# Designing a minibinder against a glutaredoxin domain

The target was a glutaredoxin domain-containing protein from the Terrabacteria group.

Target sequence: MAEEIKANQNPEPGAPAGRKVIVYSTDTCPYCRMVKDYLTQKGVAFTEINLSQNREAIKQMIDKSGQMGVPVTLIDDEVILGYNRARLEQIFTQPAA

Starting binder: GKSKKSKKELYKEFNKKMVKKFYKIADENATMEDVEEFEKEFKKALKEFKKEIKEVDDDDEFPENPHFNVEYFVDYLKDEVKKRNQ

Modelled complex:
Amino acid sequence: MAEEIKANQNPEPGAPAGRKVIVYSTDTCPYCRMVKDYLTQKGVAFTEINLSQNREAIKQMIDKSGQMGVPVTLIDDEVILGYNRARLEQIFTQPAA
Amino acid sequence: GKSKKSKKELYKEFNKKMVKKFYKIADENATMEDVEEFEKEFKKALKEFKKEIKEVDDDDEFPENPHFNVEYFVDYLKDEVKKRNQ
């Protein structure tokens, strides 16, 4: 029986609908570049807030994340500190449909 | 010692301490002298944190290992204090 619906179509990896991704960075932060490269390679859209150019966003980062160090990646309500590739893989690796 | 902290625990203690100090200045009636003291405390605490991290087992992975730009926090707080003096 054709019990499966076209909802089993291969969902696009790394860009699930409804996830909002923000990356806080500075110009001199090597791990910030690694996070951005990872997200770009996975096809994940994100907003970068560069504190070297947006000093006013510093308090916003702390208010939202509790963190004073960069990179800080906000994925919906989750805070990812640094270049935590293992956690990024868990989030953006496509689950079985 | 038997109470050795992981790199992650050392980071959490350092970050929590500095966040508290930041908010005391950002959210309260602070002076430029308070901002200057915050800068000294941050630089000292960051130096001690980096020393403590180096003394932890090299096998203790710390992928979160964030970078700190002390001057960005100091400049933000200076701007806030200057606004209050306008």

All structures and binding outcomes here were predicted by computation, and none was measured.

## The binder loop

Trial 1 combined p.Pro66Leu, p.Asn69Met and p.Asp75Gly. Binder Pro66 had rested against target Gly69 and Leu81, binder Asn69 had hydrogen-bonded to target Thr26, and binder Asp75 had formed a salt bridge with target Arg55. For this variant, predicted binding deteriorated, so the starting binder remained the parent sequence, which only an improvement could replace. The binder shifted, the methionine met target Val70, and the other two positions kept little contact. No single mutation could be blamed.

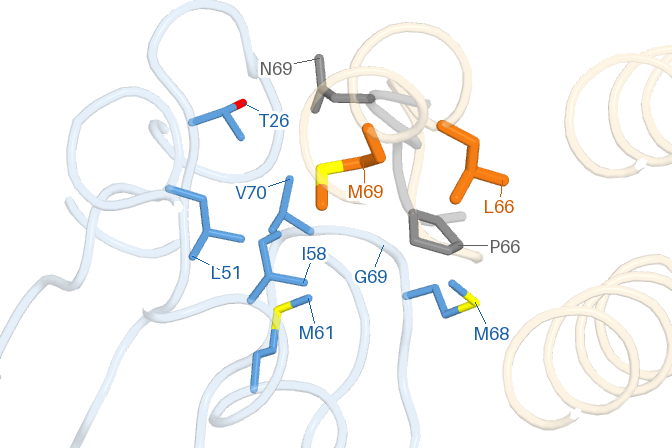
Mutations p.Asn69Met and p.Pro66Leu appear with old side chains gray, new ones orange, and target residues, including Thr26, Gly69 and Val70, blue. In every panel, a dashed line is a polar contact in that particular model; only those that persist from model to model count as bonds in the text.

Trial 2 joined p.Asn69Met with p.Phe62Tyr and p.Asn65Glu. Binder Phe62 had lacked a stable partner, and binder Asn65 had grazed target Tyr31. The variant's modelled grip was looser than before. Methionine again traded the bond to target Thr26 for contact with target Val70, making this shared mutation a suspect.

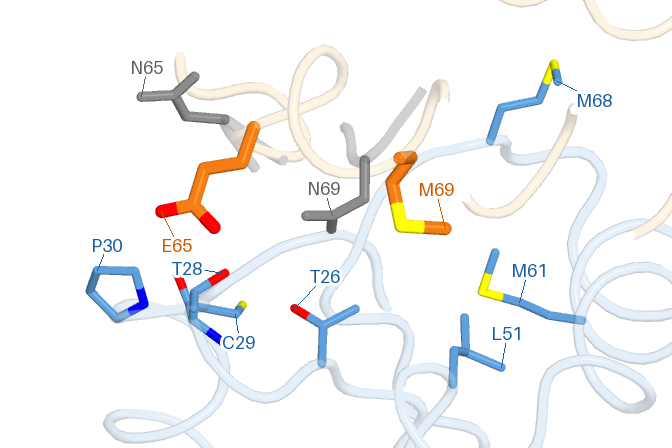
Mutations p.Asn69Met and p.Asn65Glu appear with target Thr26 and Pro30.

Trial 3 isolated p.Pro66Leu, at the proline beside target Gly69 and Leu81. The predicted interaction was preserved. Leucine still reached target Leu81, suggesting that either nonpolar side chain could serve.

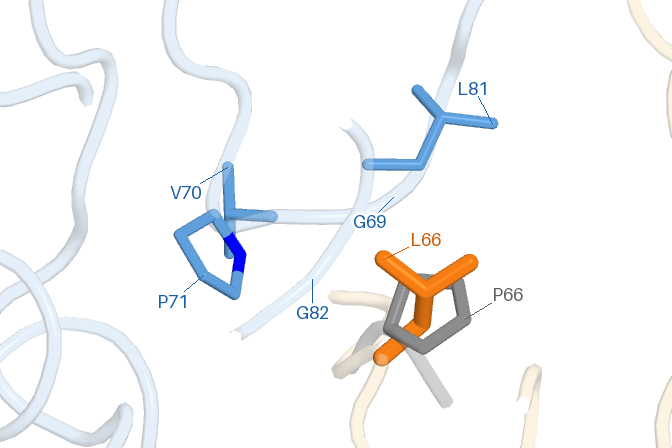
Mutation p.Pro66Leu appears with target Gly69 and Leu81.

Trial 4 isolated p.Asn65Glu, at the fringe of target Tyr31. Computed binding persisted essentially unchanged. Glutamate also only brushed that ring, so the added charge probably mattered little.

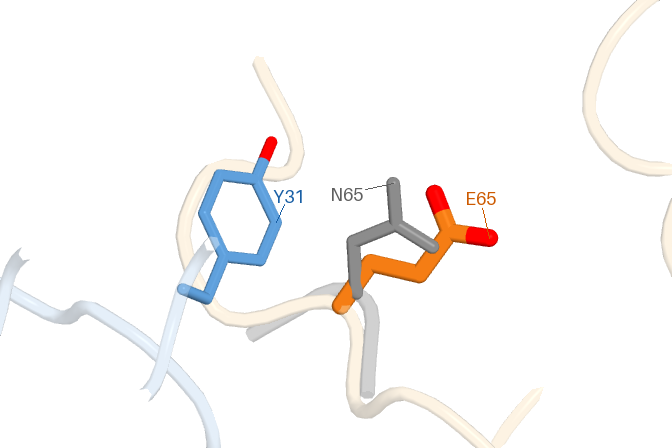
Mutation p.Asn65Glu appears with target Tyr31.

## Around target Met68 and Leu81

Trial 5 introduced p.Phe22Lys into the binder's first helix, where the ring had lain against target Lys59, Ile62 and Met68. The predicted grip was far looser than before. No reliable bound arrangement emerged, plausibly because a positive charge suited neither the hydrophobic patch nor the neighboring target lysine.

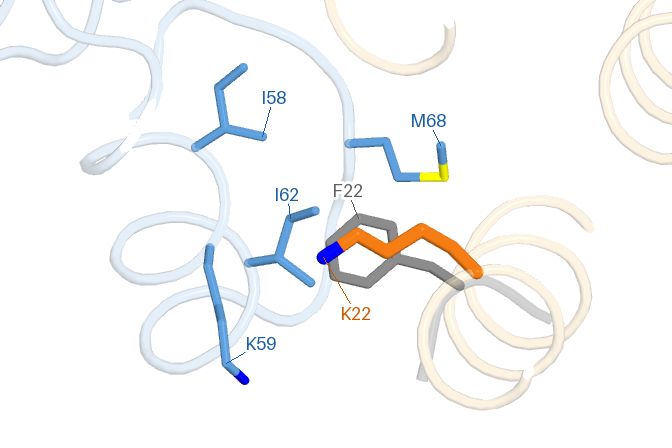
Mutation p.Phe22Lys appears with target Lys59, Ile62 and Met68.

Trial 6 made p.Glu64Asn in the loop, where glutamate had touched target Leu81. The modelled interaction was preserved. Asparagine lay against target Tyr31 and Tyr83 instead, apparently an even exchange.

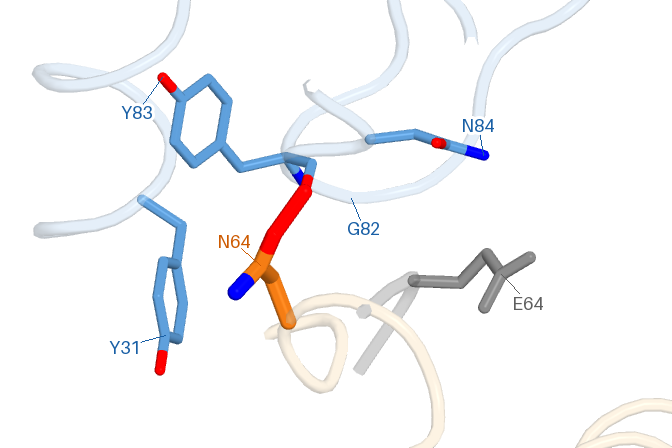
Mutation p.Glu64Asn appears with target Tyr31 and Tyr83, the old binder overlaid on the new pose.

Trial 7 combined p.Phe22His, p.Ala26Lys and p.Glu64Ile. The phenylalanine had covered the hydrophobic patch, the alanine had grazed target Lys59, and the glutamate had met target Leu81. Predicted binding deteriorated sharply. Lysine reached target Lys59 and isoleucine added target Gly82, but histidine retained only target Ile62. Its smaller, more polar ring may have covered the patch poorly.

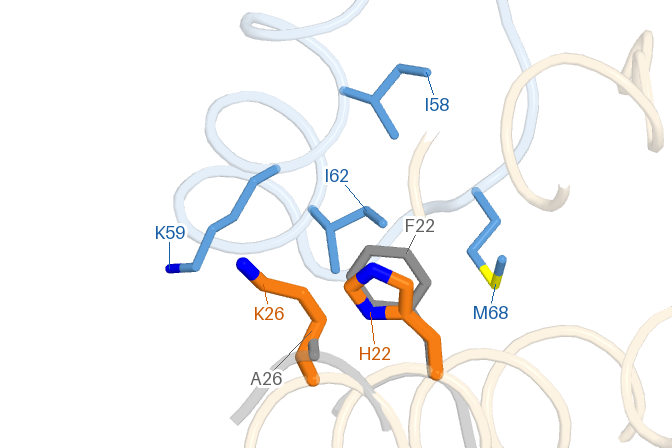
Mutations p.Phe22His and p.Ala26Lys appear with target Lys59 and Ile62.

Trial 8 replaced the same ring through p.Phe22Arg alone. The computed grip was much looser. Arginine reached target Lys59 and Ile62 but missed target Met68, and the binder loop lost contacts too. Together with the lysine result, this suggested that a long, charged side chain could not replace a broad hydrophobic face.

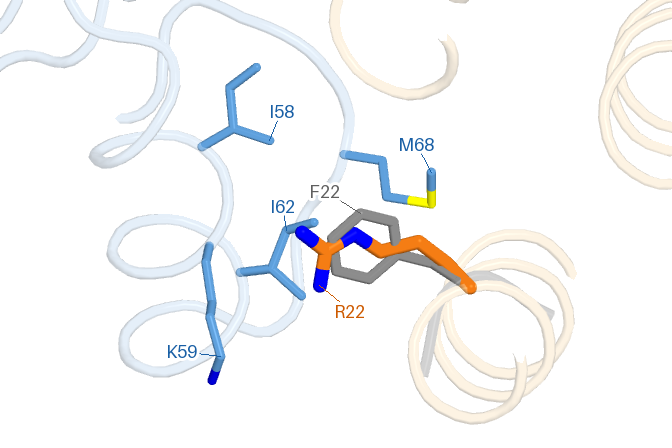
Mutation p.Phe22Arg appears with target Lys59, Ile62 and Met68.

Trial 9 combined p.Phe42Glu, p.Glu64Trp and p.Tyr76Met. The phenylalanine, in the second helix, had touched target Met68, and the glutamate target Leu81. The tyrosine, in the third helix, had spanned target Arg55, Glu56 and Lys59. The predicted interaction was weakened. Tryptophan added target Gly82, but the new glutamate found no lasting partner and methionine reached only target Ile58. Losing either aromatic ring could have contributed.

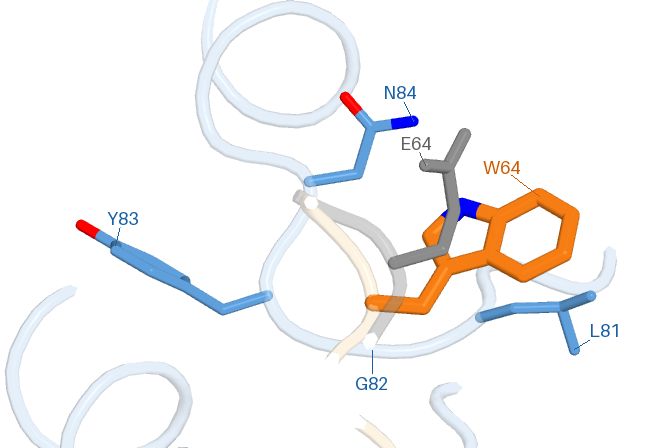
Mutation p.Glu64Trp appears with target Leu81 and Gly82.

Trial 10 placed p.Tyr11Leu, p.Asn15Lys and p.Tyr23His in the first helix. The original residues had hydrogen-bonded, respectively, to target Gln67, the backbone of target Gly66 and Met68, and target Asp63. Modelled binding deteriorated. Leucine lost contact, lysine bonded to target Gln67 instead, and histidine still bonded to target Asp63 but left its backbone, along with target Lys59 and Ile62. Lost backbone bonds and reduced packing were both plausible causes.

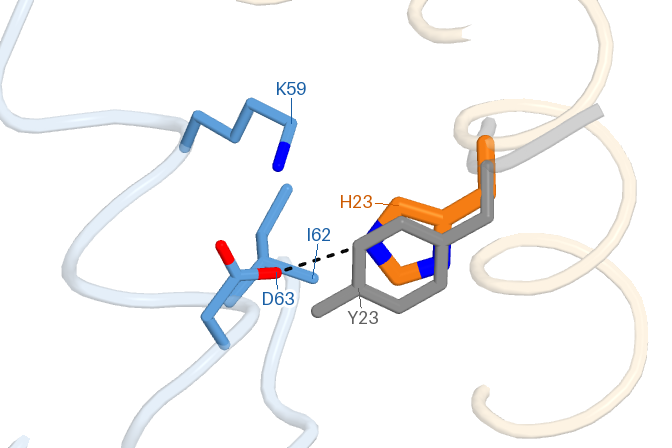
Mutation p.Tyr23His appears with target Lys59, Ile62 and Asp63.

## Where the loop meets the third helix

Trial 11 combined p.His67Glu, p.Phe68Lys and p.Phe73Met. The histidine had touched target Cys29 and paired backbones with target Val70. Binder Phe68 had covered target Met68 and Gly69, and binder Phe73 had met target Ile58, Ile62 and Met68. The predicted grip was looser than before. Methionine kept its predecessor's partners, whereas both charged residues disengaged, pointing to the loop as the likelier cause.

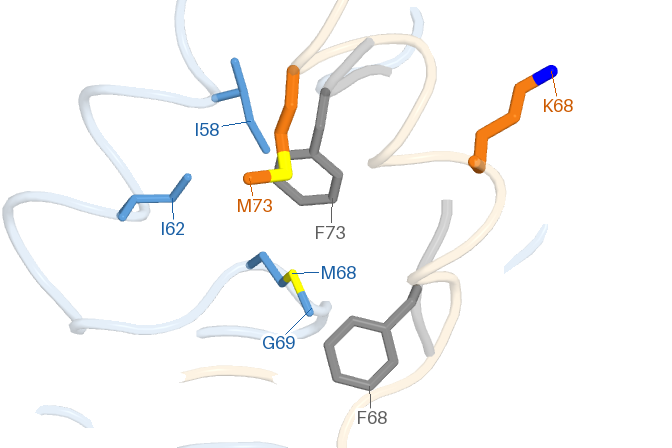
Mutations p.Phe73Met and p.Phe68Lys appear with target Ile62, Met68 and Gly69.

Trial 12 combined p.Pro66Leu, p.Tyr72Leu and p.Phe73Ile. The proline had touched target Gly69 and Leu81, and the phenylalanine the hydrophobic patch. The tyrosine had sat among target Thr26, Leu51 and Ile58, hydrogen-bonding to target Ser52. The computed interaction was strengthened, and this variant became the parent sequence.

Binder Leu66 now met target Val70 and Gly82, binder Leu72 nestled among target Leu51, Ser52, Arg55 and Ile58, and binder Ile73 kept target Met68. Binder Asn65 also gained a hydrogen bond to the backbone of target Tyr83. Smaller branched side chains may have let the helix and loop settle better, although no mutation could be credited alone. The bond from binder Asn69 to target Thr26 disappeared, so it was apparently dispensable here.

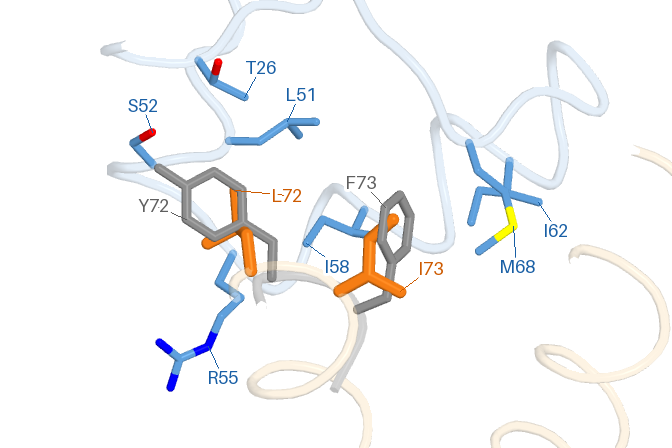
Mutations p.Tyr72Leu and p.Phe73Ile appear with target Leu51, Ile58 and Met68.

Trial 13 applied p.Leu66Tyr, p.Phe68Ser and p.Asp79Trp to the new parent sequence. The leucine had touched target Val70 and Gly82, the phenylalanine had covered target Met68 and Gly69, and the aspartate had formed a salt bridge with target Arg55. Predicted binding persisted about unchanged, and the mutations were dropped. Tyrosine met target Gly69, serine lost contact, and tryptophan lay along target Arg55 and Glu56. New contacts, including a bond from binder Asn69 to the backbone of target Met68, may have offset the losses.

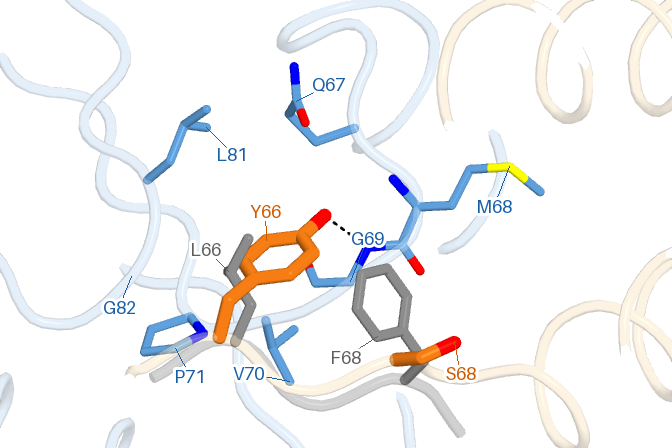
Mutations p.Leu66Tyr and p.Phe68Ser appear with target Met68, Gly69 and Val70.

## The target helix and its neighboring loops

Trial 14 combined p.Phe22Leu, p.Phe38Ile and p.Phe68Asn. All three rings had bordered target Met68, binder Phe38 only faintly. The modelled grip was far looser than before. The binder shifted, leucine merely grazed target Ile62, isoleucine had no stable partner, and asparagine bonded to target Thr28. Hydrophobicity alone may have been insufficient at binder position 22, though the accompanying mutations left that uncertain.

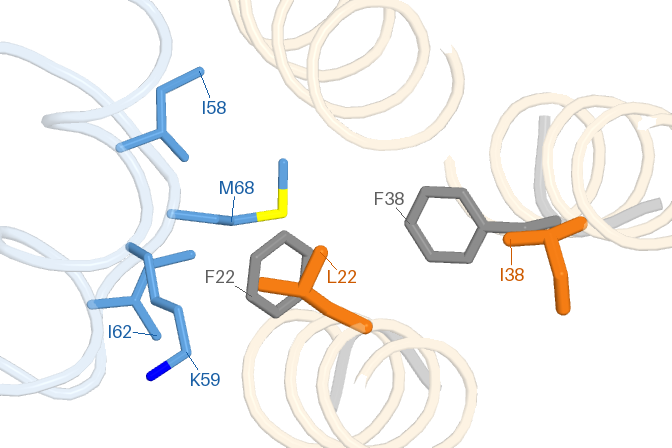
Mutations p.Phe22Leu and p.Phe38Ile appear with target Ile62 and Met68.

Trial 15 combined p.Tyr11Pro, p.Phe38Lys and p.Tyr76Leu. Binder Tyr11 had bonded to target Gln67, binder Phe38 had brushed target Met68, and binder Tyr76 had spanned target Arg55, Glu56, Ile58 and Lys59. The predicted interaction was greatly weakened. Proline and lysine made no lasting contact, while leucine kept only target Arg55 and Ile58. Proline may have disturbed the first helix, and reduced cover over target Lys59 could have added to the cost.

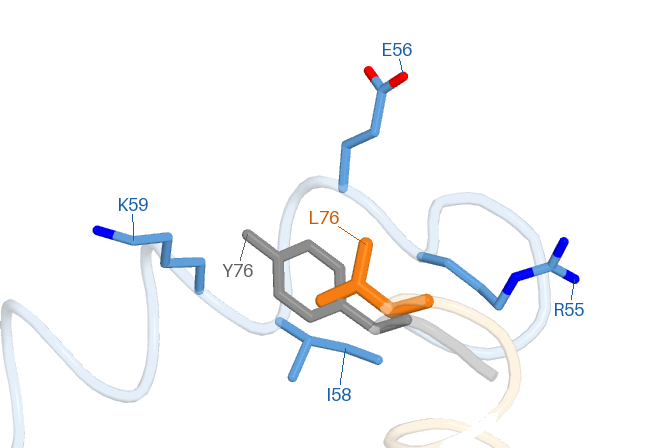
Mutation p.Tyr76Leu appears with target Arg55, Glu56, Ile58 and Lys59.

Trial 16 made p.Phe62Tyr alone, at a loop residue that by then leaned on target Leu81. Computed binding improved, and the mutation joined the parent sequence. Tyrosine itself had no persistent target partner. However, binder Pro63 took over target Leu81, binder Phe38 closed on target Met68, and binder Asn65 paired backbones with target Tyr83, while hydrogen bonds to target Gln67 were lost. The benefit was probably indirect, perhaps through a reshaped loop.

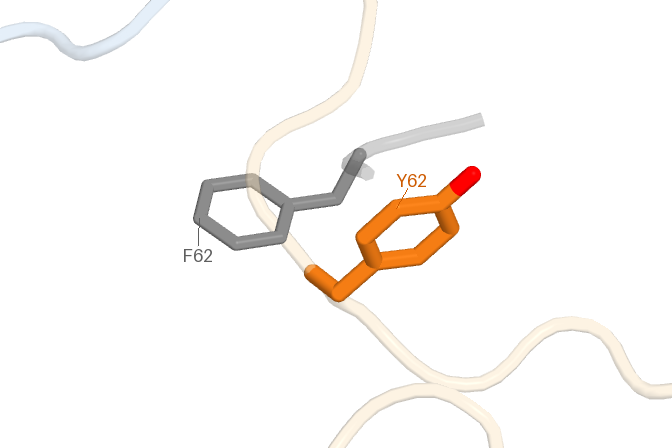
Mutation p.Phe62Tyr appears with the old binder overlaid on the new pose and no target residue near enough to draw.

Trial 17 combined p.Met18Phe, p.Asn65Val and p.Phe68Gln. The methionine had grazed target Met68, the asparagine had touched target Tyr31 and bonded to target Tyr83, and the phenylalanine had covered target Met68 and Gly69. The predicted grip was looser than before. The new ring reached target Met68, but valine only skimmed target Val70 and glutamine disengaged. The added packing apparently could not repay the loop's lost anchoring.

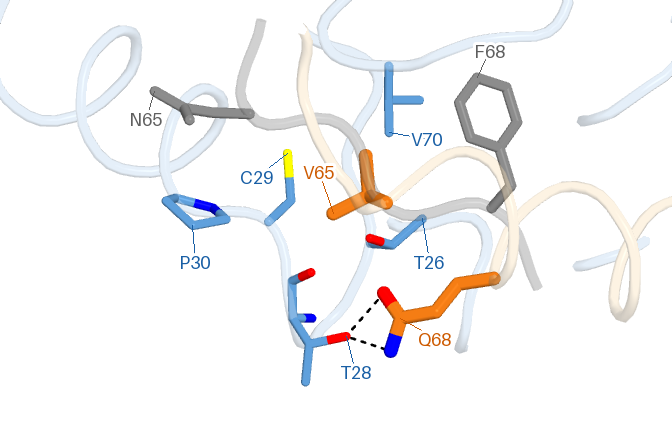
Mutations p.Asn65Val and p.Phe68Gln appear with target Thr28 and Val70, the old binder overlaid on the new pose.

Trial 18 combined p.Ala26Val, p.Phe42Met and p.Leu72Phe. The alanine had met target Lys59, the phenylalanine target Met68, and the leucine target Leu51, Ser52, Arg55 and Ile58. The modelled interaction was greatly weakened. Valine and methionine kept those partners, but the new ring touched only target Thr26 and Ser52, and binder Asp27 lost its salt bridge to target Lys59. Like the original tyrosine, phenylalanine may have fitted binder position 72 less well than leucine, though it was not tested alone.

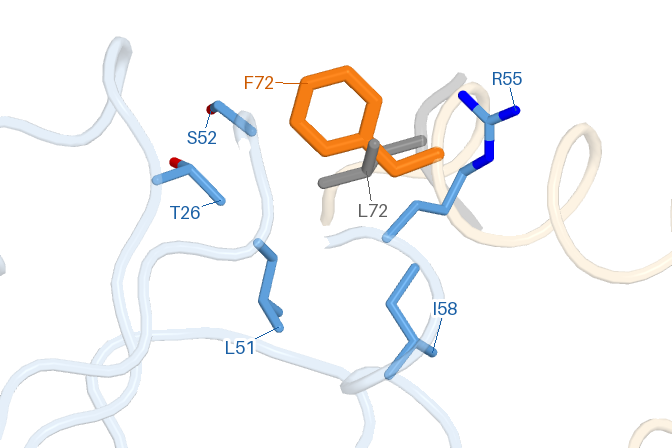
Mutation p.Leu72Phe appears with target Thr26, Ser52 and Ile58.

## The whole interface

The best design came from trial 16 and carried p.Phe62Tyr, p.Pro66Leu, p.Tyr72Leu and p.Phe73Ile. It was predicted to bind far better than the start, with a confidently modelled interface.

Final binder: GKSKKSKKELYKEFNKKMVKKFYKIADENATMEDVEEFEKEFKKALKEFKKEIKEVDDDDEYPENLHFNVELIVDYLKDEVKKRNQ

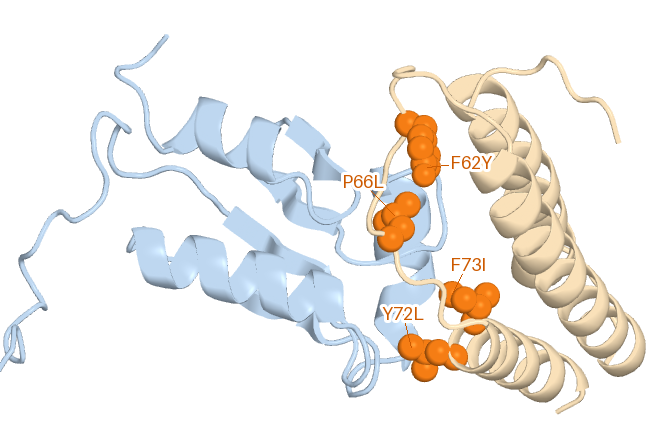
The final complex appears with the target pale blue, the binder pale orange and the changed side chains as orange spheres.

The predictions favored hydrophobic cover over target Ile62 and Met68. Binder Phe22 had the clearest support, with binder Val19, Phe38, Phe42, Phe68 and Ile73 also surrounding that methionine. Along the target helix, they favored binder Tyr23 bonding to target Asp63, binder Tyr76 across target Arg55 and Lys59, and compact, branched side chains at binder positions 72 and 73, introduced together with binder Leu66. Binder Asp27, Asp75 and Asp79 complemented the target's positive charges. In the binder loop, they favored Tyr62 and an Asn65 able to bond to the backbone of target Tyr83.

The predictions argued most firmly against a positive charge at binder position 22. More tentatively, because the mutations came in groups, they argued against methionine at binder position 69, an aromatic ring at 72, smaller side chains at 76, proline at 11, and charged residues facing target Met68.